Antibody variants against a Schistosoma protein

The target is a DUF6451 domain-containing protein from Schistosoma.

Target sequence: MENVEKFTYLGSIIDEQGGSDADVKARIGKARTAFLQLKNIWNSKQLSTNIKVRIFNTNVKAVLLYGAETWRTTTTTIKKVQVFINSCLRKILNIHWPDTISNSLLWERTNQLPAEEEIRKR

Starting antibody Fv: VH: EVQLVQSGAEVKKPGESLKISCKGSGYTSTDYYIAWVRQMPGKGLEWMGWIYLDNSRIRYSPSFQGQVTISADKSITTAYLQWSSLKASDTAMYYCARWFLSRPVHFEYWGQGTLVTVSS VL: DIVMTQTPLSSPVTLGQPASISCRSSQSLLDDDGRNPLSWLQQRPGQPPRLLIYKVSSRLSGVPDRFSGSGAGTDFTLKISRVEAEDVGVYYCMQDLQLPITFGGGTKVEIK

The two are predicted to dock like this:
Amino acid sequence: MENVEKFTYLGSIIDEQGGSDADVKARIGKARTAFLQLKNIWNSKQLSTNIKVRIFNTNVKAVLLYGAETWRTTTTTIKKVQVFINSCLRKILNIHWPDTISNSLLWERTNQLPAEEEIRKR
Amino acid sequence: EVQLVQSGAEVKKPGESLKISCKGSGYTSTDYYIAWVRQMPGKGLEWMGWIYLDNSRIRYSPSFQGQVTISADKSITTAYLQWSSLKASDTAMYYCARWFLSRPVHFEYWGQGTLVTVSS
Amino acid sequence: DIVMTQTPLSSPVTLGQPASISCRSSQSLLDDDGRNPLSWLQQRPGQPPRLLIYKVSSRLSGVPDRFSGSGAGTDFTLKISRVEAEDVGVYYCMQDLQLPITFGGGTKVEIK
């Protein structure tokens, strides 16, 4: 069976040993699409950062974390989710490399929990 | 030019209330934090907490939670530190400092300090 | 809380000689994305603190190049290659990796 057919056929694949990885990657892809579709929101000078973060939570983060309570997450998987969230938040705040803002203080500014904690609470 | 100007020195008695100020100028945005830092006589620096000027969200150091009140009036770019009932142990120098999110340099700007003396 | 431990507490130095100040954090100050928010402050007698070095080793504009920062993980060093009279004061390391923001206990540099 071709890798393309296997991926398409099985859709959101979860195997017995750690099968959340394919679902997590698919969720990140969907969340990235949702984020990009809202580009005018993130670039708006009329919307406050607090409003932008609320829109992010309801329209991007909710898509990202849909079904997260079923994930058998590894450290690597959690890191991928966290990296995506952090990238979005930095774009919303208009923060560019080489910034010195730690992830912890990024989360403080945006009223976010670490991804591991947020997944665990589900 | 960015400046943080603090209110003048205070001499108080135990039990009195006090509110000191830190006014920012030379900066058009309110997208930054003002931190309060205590320095007791002959001692080091202690982060007391900070306030995000734009929406007044506050975080306290656990050591200072419930001991002081931090507040702000963003219309005049001013942060405040206040006590409802001063103690002799509150005798210290109090600094404000700016923490700016979108720059790699944090705490570049400090106020001149406000000396608070509490004695009977 | 991240505890910042400085040594020595006092560093009397002959004018023109080097000084070295150590700072150790109770946990790594390097986050997963490579950020390393360790700073050094100088407080001259009677003055507010002044930022010297941020991001471990980056000197603020106007800071003499005799000041250098180095380190990684939990161990950091501030060096003054040739101490001058104007360098007298207390030096603090500081972390803003996470709240609460914490400082080292300070190192007094003085001329002997």
């Amino acid at each position: 069976m071709e890798n393309v057919e296997k991926f398409t056929y099985l859709g959101s694949i979860i195997d017995e040993q750690g099968g959340s990885d394919a679902d997590v990657k698919a969720r990140i892809g969907k969340a990235r699409t949702a984020f990009l579709q809202l580009k005018n929101i993130w670039n708006s000078k009329q919307l406050s950062t607090n409003i932008k973060v609320r829109i992010f939570n309801t329209n991007v983060k909710a898509v990202l974390l849909y079904g997260a309570e079923t994930w058998r997450t590894t450290t690597t998987t959690i890191k991928k989710v966290q990296v995506f969230i952090n990238s979005c938040l930095r774009k919303i705040l208009n923060i560019h490399w080489p910034d010195t803002i730690s992830n912890s203080l990024l989360w403080e500014r945006t009223n976010q929990l670490p991804a591991e904690e947020e997944i665990r609470k589900r | 030019e960015v400046q943080l100007v603090q209110s003048g020195a205070e001499v108080k008695k135990p039990g009195e209330s006090l509110k000191i100020s830190c006014k920012g100028s030379g900066y058009t945005s309110t997208d930054y934090y003002i931190a309060w830092v205590r320095q007791m006589p002959g001692k080091g620096l202690e982060w007391m907490g900070w306030i995000y000027l734009d929406n007044s969200r506050i975080r306290y150091s656990p050591s200072f939670q419930g001991q002081v009140t931090i507040s702000a009036d963003k219309s005049i770019t001013t942060a405040y530190l206040q006590w409802s009932s001063l103690k002799a142990s509150d005798t210290a120098m109090y600094y404000c400092a700016r923490w700016f999110l979108s720059r790699p340099v944090h705490f570049e700007y400090w106020g001149q300090g406000t000396l608070v003396t509490v004695s009977s | 809380d991240i505890v910042m431990t400085q040594t020595p507490l006092s560093s009397p130095v002959t004018l023109g000689q080097p000084a070295s100040i150590s700072c150790r954090s109770s946990q790594s100050l390097l986050d997963d994305d490579g950020r390393n928010p360790l700073s050094w402050l100088q407080q001259r007698p009677g003055q507010p603190p002044r930022l010297l070095i941020y991001k471990v080793s980056s000197r603020l504009s106007g800071v003499p190049d005799r000041f250098s920062g180095s380190g990684a993980g939990t161990d950091f060093t501030l060096k003054i290659s040739r101490v001058e009279a104007e360098d007298v004061g207390v030096y603090y390391c500081m972390q803003d990796l996470q709240l609460p923001i914490t400082f080292g206990g300070g190192t007094k540099v003085e001329i002997k």

All structures and effects on binding here are computed predictions, presumably reasonable guesses but not measurements.

Round 1 puts methionine in place of H:Trp50 and isoleucine in place of H:Arg57 in CDR-H2, and glycine in place of H:Pro104 in CDR-H3. (H: and L: mark the heavy and light chains, each numbered sequentially; unprefixed residues are the target's.) Predicted binding is about unchanged, so the start remains the running best. The antibody sits differently, with H:Met50 against Trp97 and Pro98, whereas the tryptophan lay on Leu105. The other two positions lose their hydrogen bonds to Glu108 and Thr100.

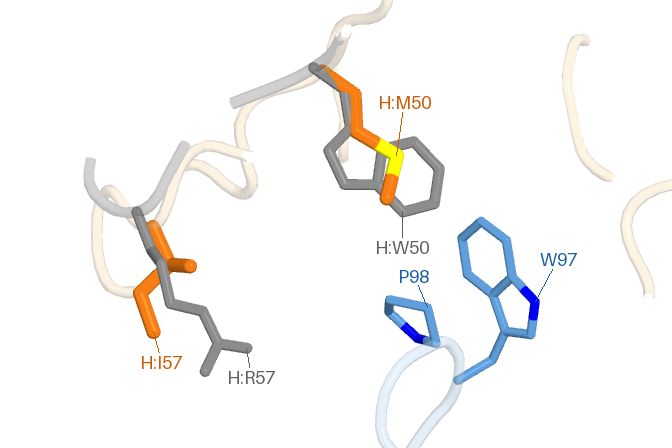
Methionine for H:Trp50 and isoleucine for H:Arg57 with Trp97 and Pro98, the old binder overlaid on the new pose; old side chains are gray, new ones orange and target residues blue. Dashes in these pictures mark polar contacts in a single prediction; some don't hold up in repeat predictions, and the text doesn't count them.

Round 2 combines methionine in place of H:Trp50 with two CDR-H3 changes, glutamate in place of H:Trp99 and glycine in place of H:His106. The variant is predicted to perform on par with the running best and is set aside. H:Met50 rests on Glu108, while the CDR-H3 positions let go of Thr100, Ile101 and Leu105. H:Asp31 trades its salt bridge with Arg109 for hydrogen bonds to Thr49, which may partly compensate.

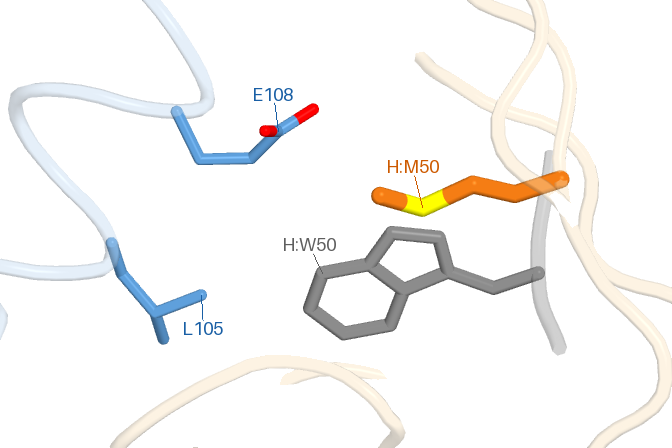
Methionine for H:Trp50, with Leu105 and Glu108.

Round 3 tries arginine in place of H:Ser102 in CDR-H3. This form is expected to grip less tightly than the running best and is dropped. The serine has no stable contact, and the variant cannot be placed reliably, so contacts do not explain the loss.

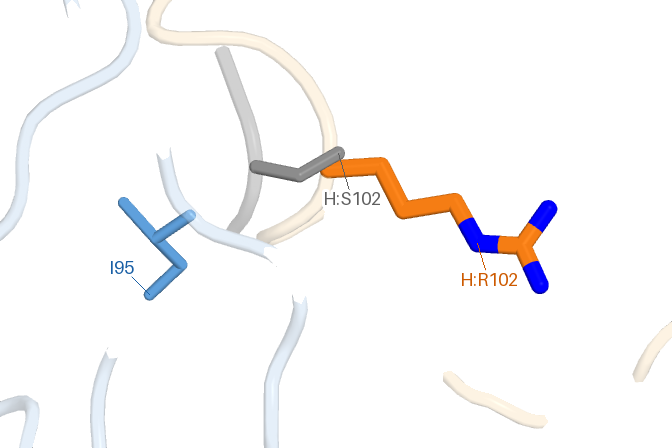
Arginine for H:Ser102, with Ile95.

Round 4 puts tyrosine in place of L:Pro37 in CDR-L1, for a large predicted gain in affinity and a new running best. The proline only grazes Thr100 and Ser102. Tyrosine lies against Ile101 and Ser102 and hydrogen-bonds to their backbone and to Thr100. Its long ring and hydroxyl probably let it reach polar groups on this target loop that proline cannot.

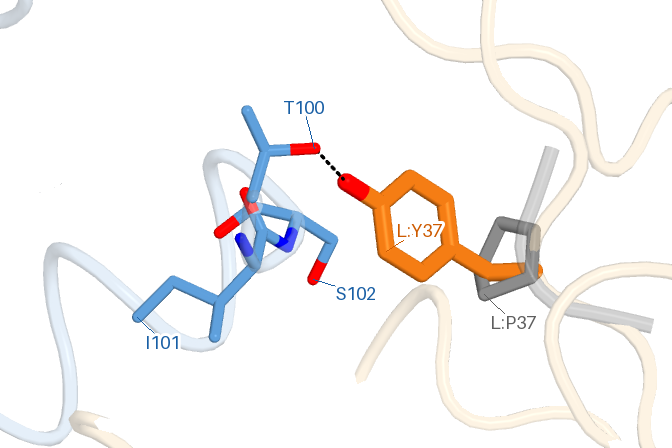
Tyrosine for L:Pro37, with Thr100, Ile101 and Ser102.

Round 5 repeats arginine in place of H:Ser102, now alongside L:Tyr37. Predicted binding is about unchanged from the running best, and the change is not kept. Where serine made no lasting contact, arginine hydrogen-bonds to the backbone of Leu93 and Asn94. Lost light-chain hydrogen bonds to Pro98 and Thr100 may cancel the benefit.

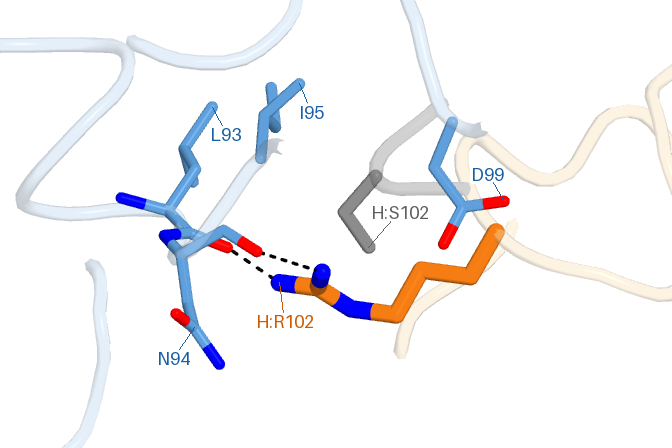
Arginine for H:Ser102, overlaid in the new pose, with Leu93, Asn94, Ile95 and Asp99.

Round 6 brings aspartate in place of H:Arg57, serine in place of L:Arg35 in CDR-L1 and tyrosine in place of L:Asp96 in CDR-L3. The variant is predicted to perform worse than the running best, which stays. H:Arg57 had bonded to Glu108 and Asn111, and L:Arg35 had rested on Trp97 and Pro98; their shorter replacements hold none of these. The tyrosine also loses a backbone hydrogen bond to Ser102. Aspartate probably suits acidic Glu108 poorly, though any of the three could be responsible.

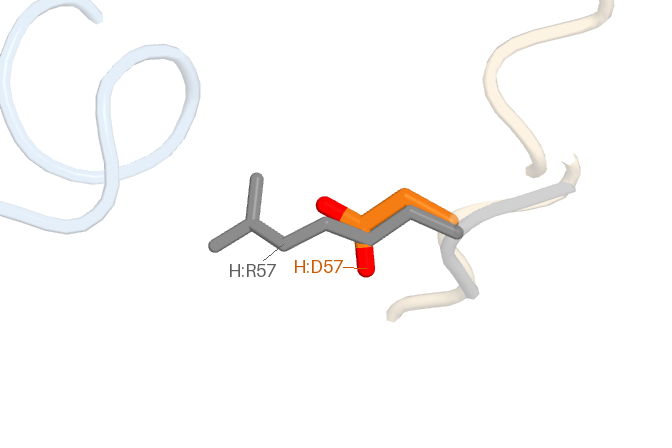
Aspartate for H:Arg57, overlaid in the new pose, with no target residue near enough to draw.

Round 7 puts proline in place of H:Asp54 and tryptophan in place of H:Arg57 in CDR-H2, and valine in place of L:Leu99 in CDR-L3. This form is expected to grip far less tightly and is discarded. The original residues engaged Asn50, Leu105, Glu108 and Asn111 between them. With no dependable pose for the variant, what becomes of those contacts is unknown.

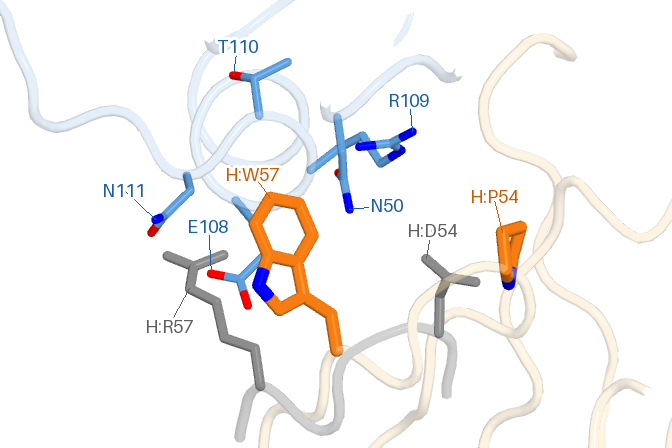
Tryptophan for H:Arg57 and proline for H:Asp54, with Asn50 and Glu108 through Asn111.

Round 8 tests methionine in place of H:Trp50 alone. The result is a large predicted loss in affinity, so tryptophan stays. As in round 1, the pose shifts and contact moves from Leu105 to Trp97 and Pro98. The broad, rigid ring may help seat this antibody on the target helix. The cost seems to depend on context, since both earlier combinations containing methionine tied with the start.

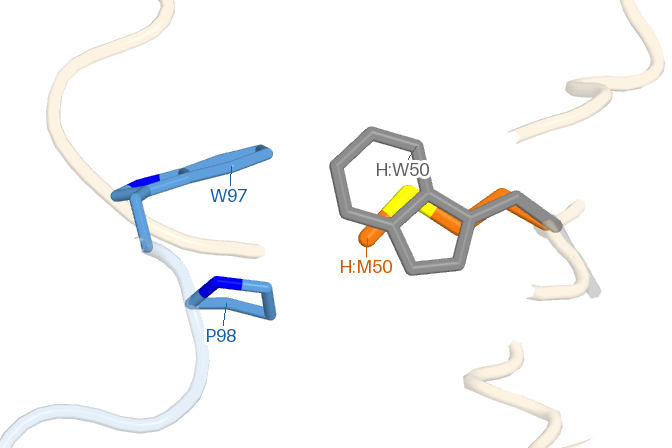
Methionine for H:Trp50, overlaid in the new pose, with Trp97 and Pro98.

Round 9 puts proline in place of H:Tyr33 in CDR-H1, threonine in place of H:Asn55 in CDR-H2 and glutamate in place of H:Trp99. Predicted binding improves, and all three enter the running best. The tryptophan only brushed Leu105, whereas glutamate forms a salt bridge with Arg109, which H:Asp31 releases. Threonine adds contact with Asn50, and proline gives up the tyrosine's contact with Glu108. The charge pair plausibly helps, but it is not tested alone, and the same glutamate found no partner in round 2.

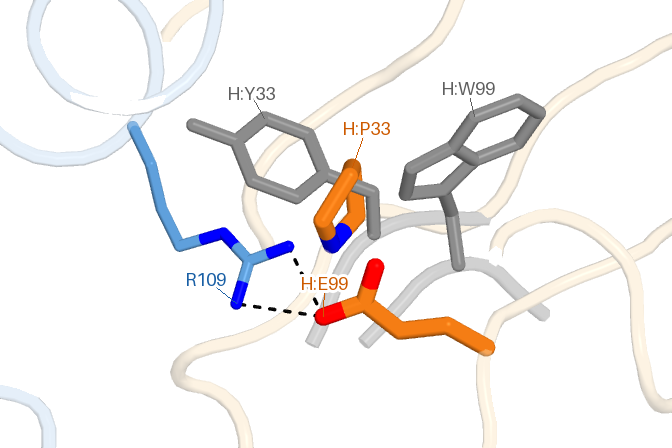
Glutamate for H:Trp99 and proline for H:Tyr33, overlaid in the new pose, with Arg109.

Round 10 tries glycine in place of H:Pro104, tyrosine in place of L:Arg35 and aspartate in place of L:Leu99. The variant is predicted to perform far worse than the running best and is dropped. Proline had nestled against Ile95, Asp99, Thr100 and Ile101, a surface glycine scarcely reaches. Tyrosine touches Thr100 but loses arginine's hydrogen bond to Pro98. Aspartate pairs with Arg109, yet forfeits leucine's nonpolar contact with Leu105 and sits near Glu108, which probably repels it.

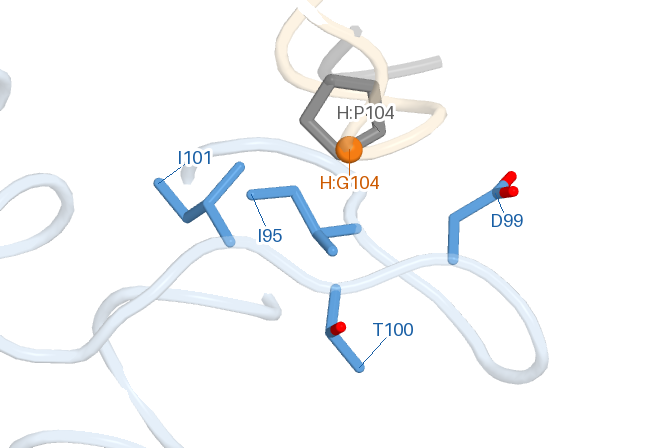
Glycine for H:Pro104, with Ile95, Asp99, Thr100 and Ile101.

Round 11 puts tyrosine in place of H:Arg59 in CDR-H2, glutamate in place of H:Pro104 and glycine in place of L:Asp31 in CDR-L1. This form is expected to grip much less tightly, leaving the running best as it is. Neutral tyrosine cannot keep arginine's salt bridge with Glu108, glutamate loses proline's seat on the loop around Asp99, and glycine drops the contacts with Ser102 and Asn103. H:Glu99 also parts from Arg109, so the damage may be shared among several sites.

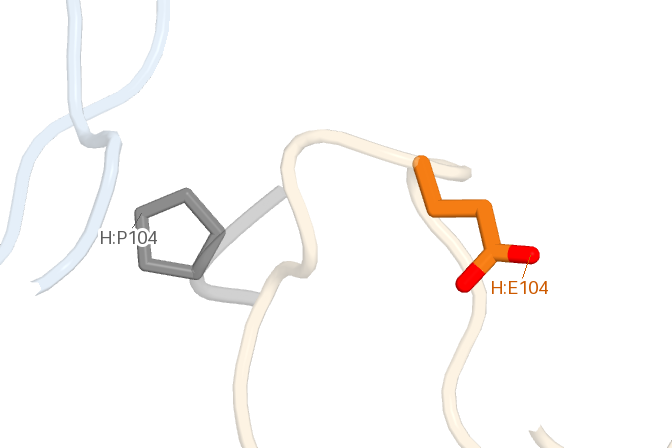
Glutamate for H:Pro104, overlaid in the new pose, with no target residue near enough to draw.

Round 12 brings arginine in place of H:Glu99 and threonine in place of H:Arg103 in CDR-H3, plus threonine in place of L:Asp96. Computed affinity falls sharply, and none is kept. H:Thr103 swaps packing against Asp99 for a backbone hydrogen bond, and L:Thr96 is as marginal as the aspartate was. The charge reversal is the likeliest cause, since it removes the salt bridge with Arg109, although it is not isolated.

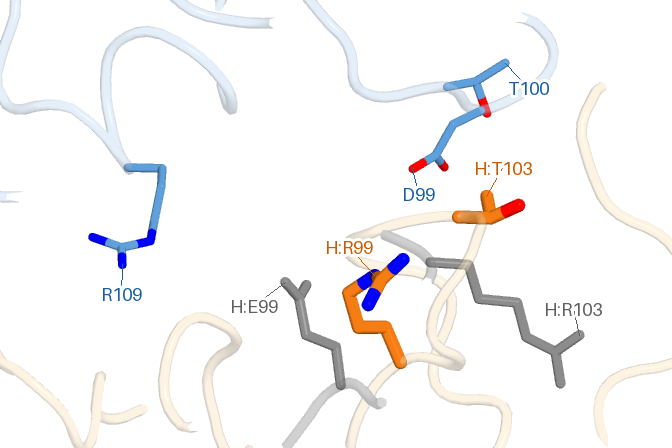
Threonine for H:Arg103 and arginine for H:Glu99, with Asp99, Thr100 and Arg109.

Round 13 puts glycine in place of H:Tyr52 and tryptophan in place of H:Arg57 in CDR-H2, and arginine in place of L:Lys55 in CDR-L2. Predicted binding is greatly weakened relative to the running best, which stands. Glycine loses the tyrosine's hold on Glu108 and Arg109. Tryptophan lies against Arg109 but cannot form the salt bridge with Glu108, and L:Arg55 lacks lysine's hydrogen bond to Thr100. Loosening helix and loop together probably accounts for the drop.

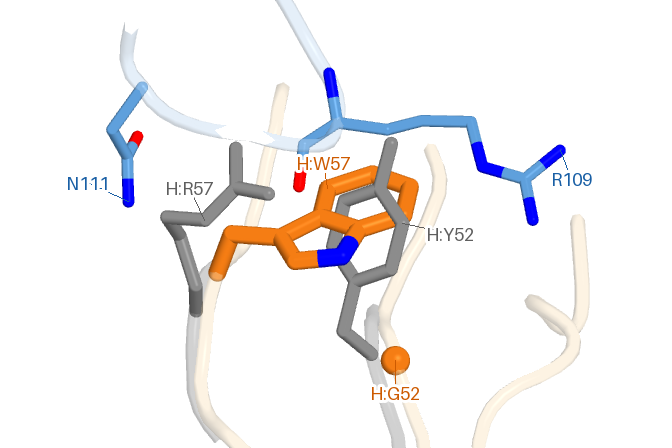
Tryptophan for H:Arg57 and glycine for H:Tyr52, overlaid in the new pose, with Arg109 and Asn111.

Round 14 returns tyrosine in place of H:Pro33, with arginine in place of H:Ser102 and isoleucine in place of H:Val105 in CDR-H3. The variant is predicted to perform better than the running best and replaces it. None of the outgoing residues had a stable contact. Tyrosine now hydrogen-bonds to Glu108 and rests on Arg109, which isoleucine just skims. Arginine reaches Leu93 and the backbone of Ile92, despite the nearby positive charge of Lys52. The credit cannot be divided, and this arginine alone gave no gain in rounds 3 and 5.

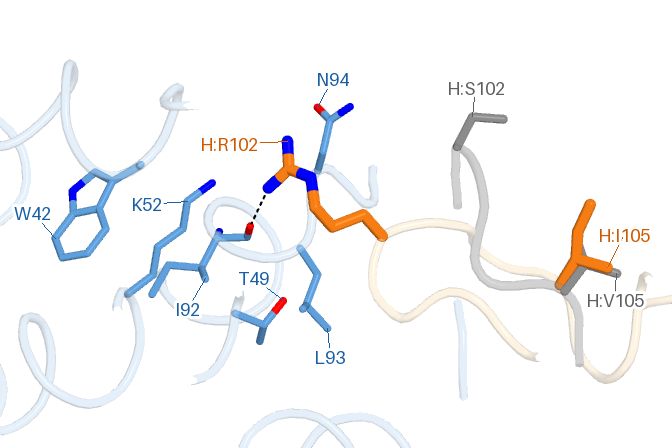
Arginine for H:Ser102 and isoleucine for H:Val105, overlaid in the new pose, with target residues including Lys52, Ile92 and Leu93.

The round 14 design is the best overall, predicted to bind far better than the start. It carries five changes: L:Tyr37, H:Thr55, H:Glu99, H:Arg102 and H:Ile105.

Final sequence: VH: EVQLVQSGAEVKKPGESLKISCKGSGYTSTDYYIAWVRQMPGKGLEWMGWIYLDTSRIRYSPSFQGQVTISADKSITTAYLQWSSLKASDTAMYYCAREFLRRPIHFEYWGQGTLVTVSS VL: DIVMTQTPLSSPVTLGQPASISCRSSQSLLDDDGRNYLSWLQQRPGQPPRLLIYKVSSRLSGVPDRFSGSGAGTDFTLKISRVEAEDVGVYYCMQDLQLPITFGGGTKVEIK

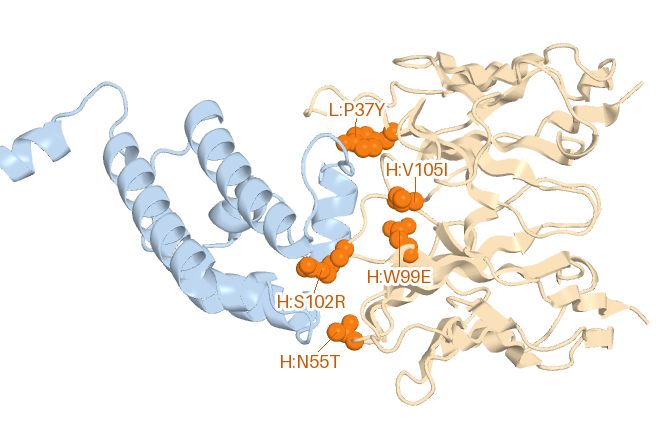
The final complex, target pale blue and binder pale orange, with side chains that differ from the start as orange spheres.

The predictions favor a binder that holds both the target loop from Trp97 to Ser102 and the helix bearing Leu105, Glu108 and Arg109. On the loop, the clearest preference is L:Tyr37, a ring with a hydrogen-bonding tip. On the helix, it is the large aromatic H:Trp50. Combined changes suggest, less firmly, pairing opposite charges, H:Arg57 and H:Arg59 near Glu108 and H:Glu99 against Arg109, while keeping nonpolar L:Leu99 on Leu105 and the ring of H:Pro104 on the loop.

The predictions argue against methionine as a lone replacement for H:Trp50. More tentatively, they disfavor acidic side chains facing Glu108, a positive one in place of H:Glu99, and trimming contact residues such as H:Tyr52, H:Pro104 or L:Asp31 to glycine once L:Tyr37 is in place.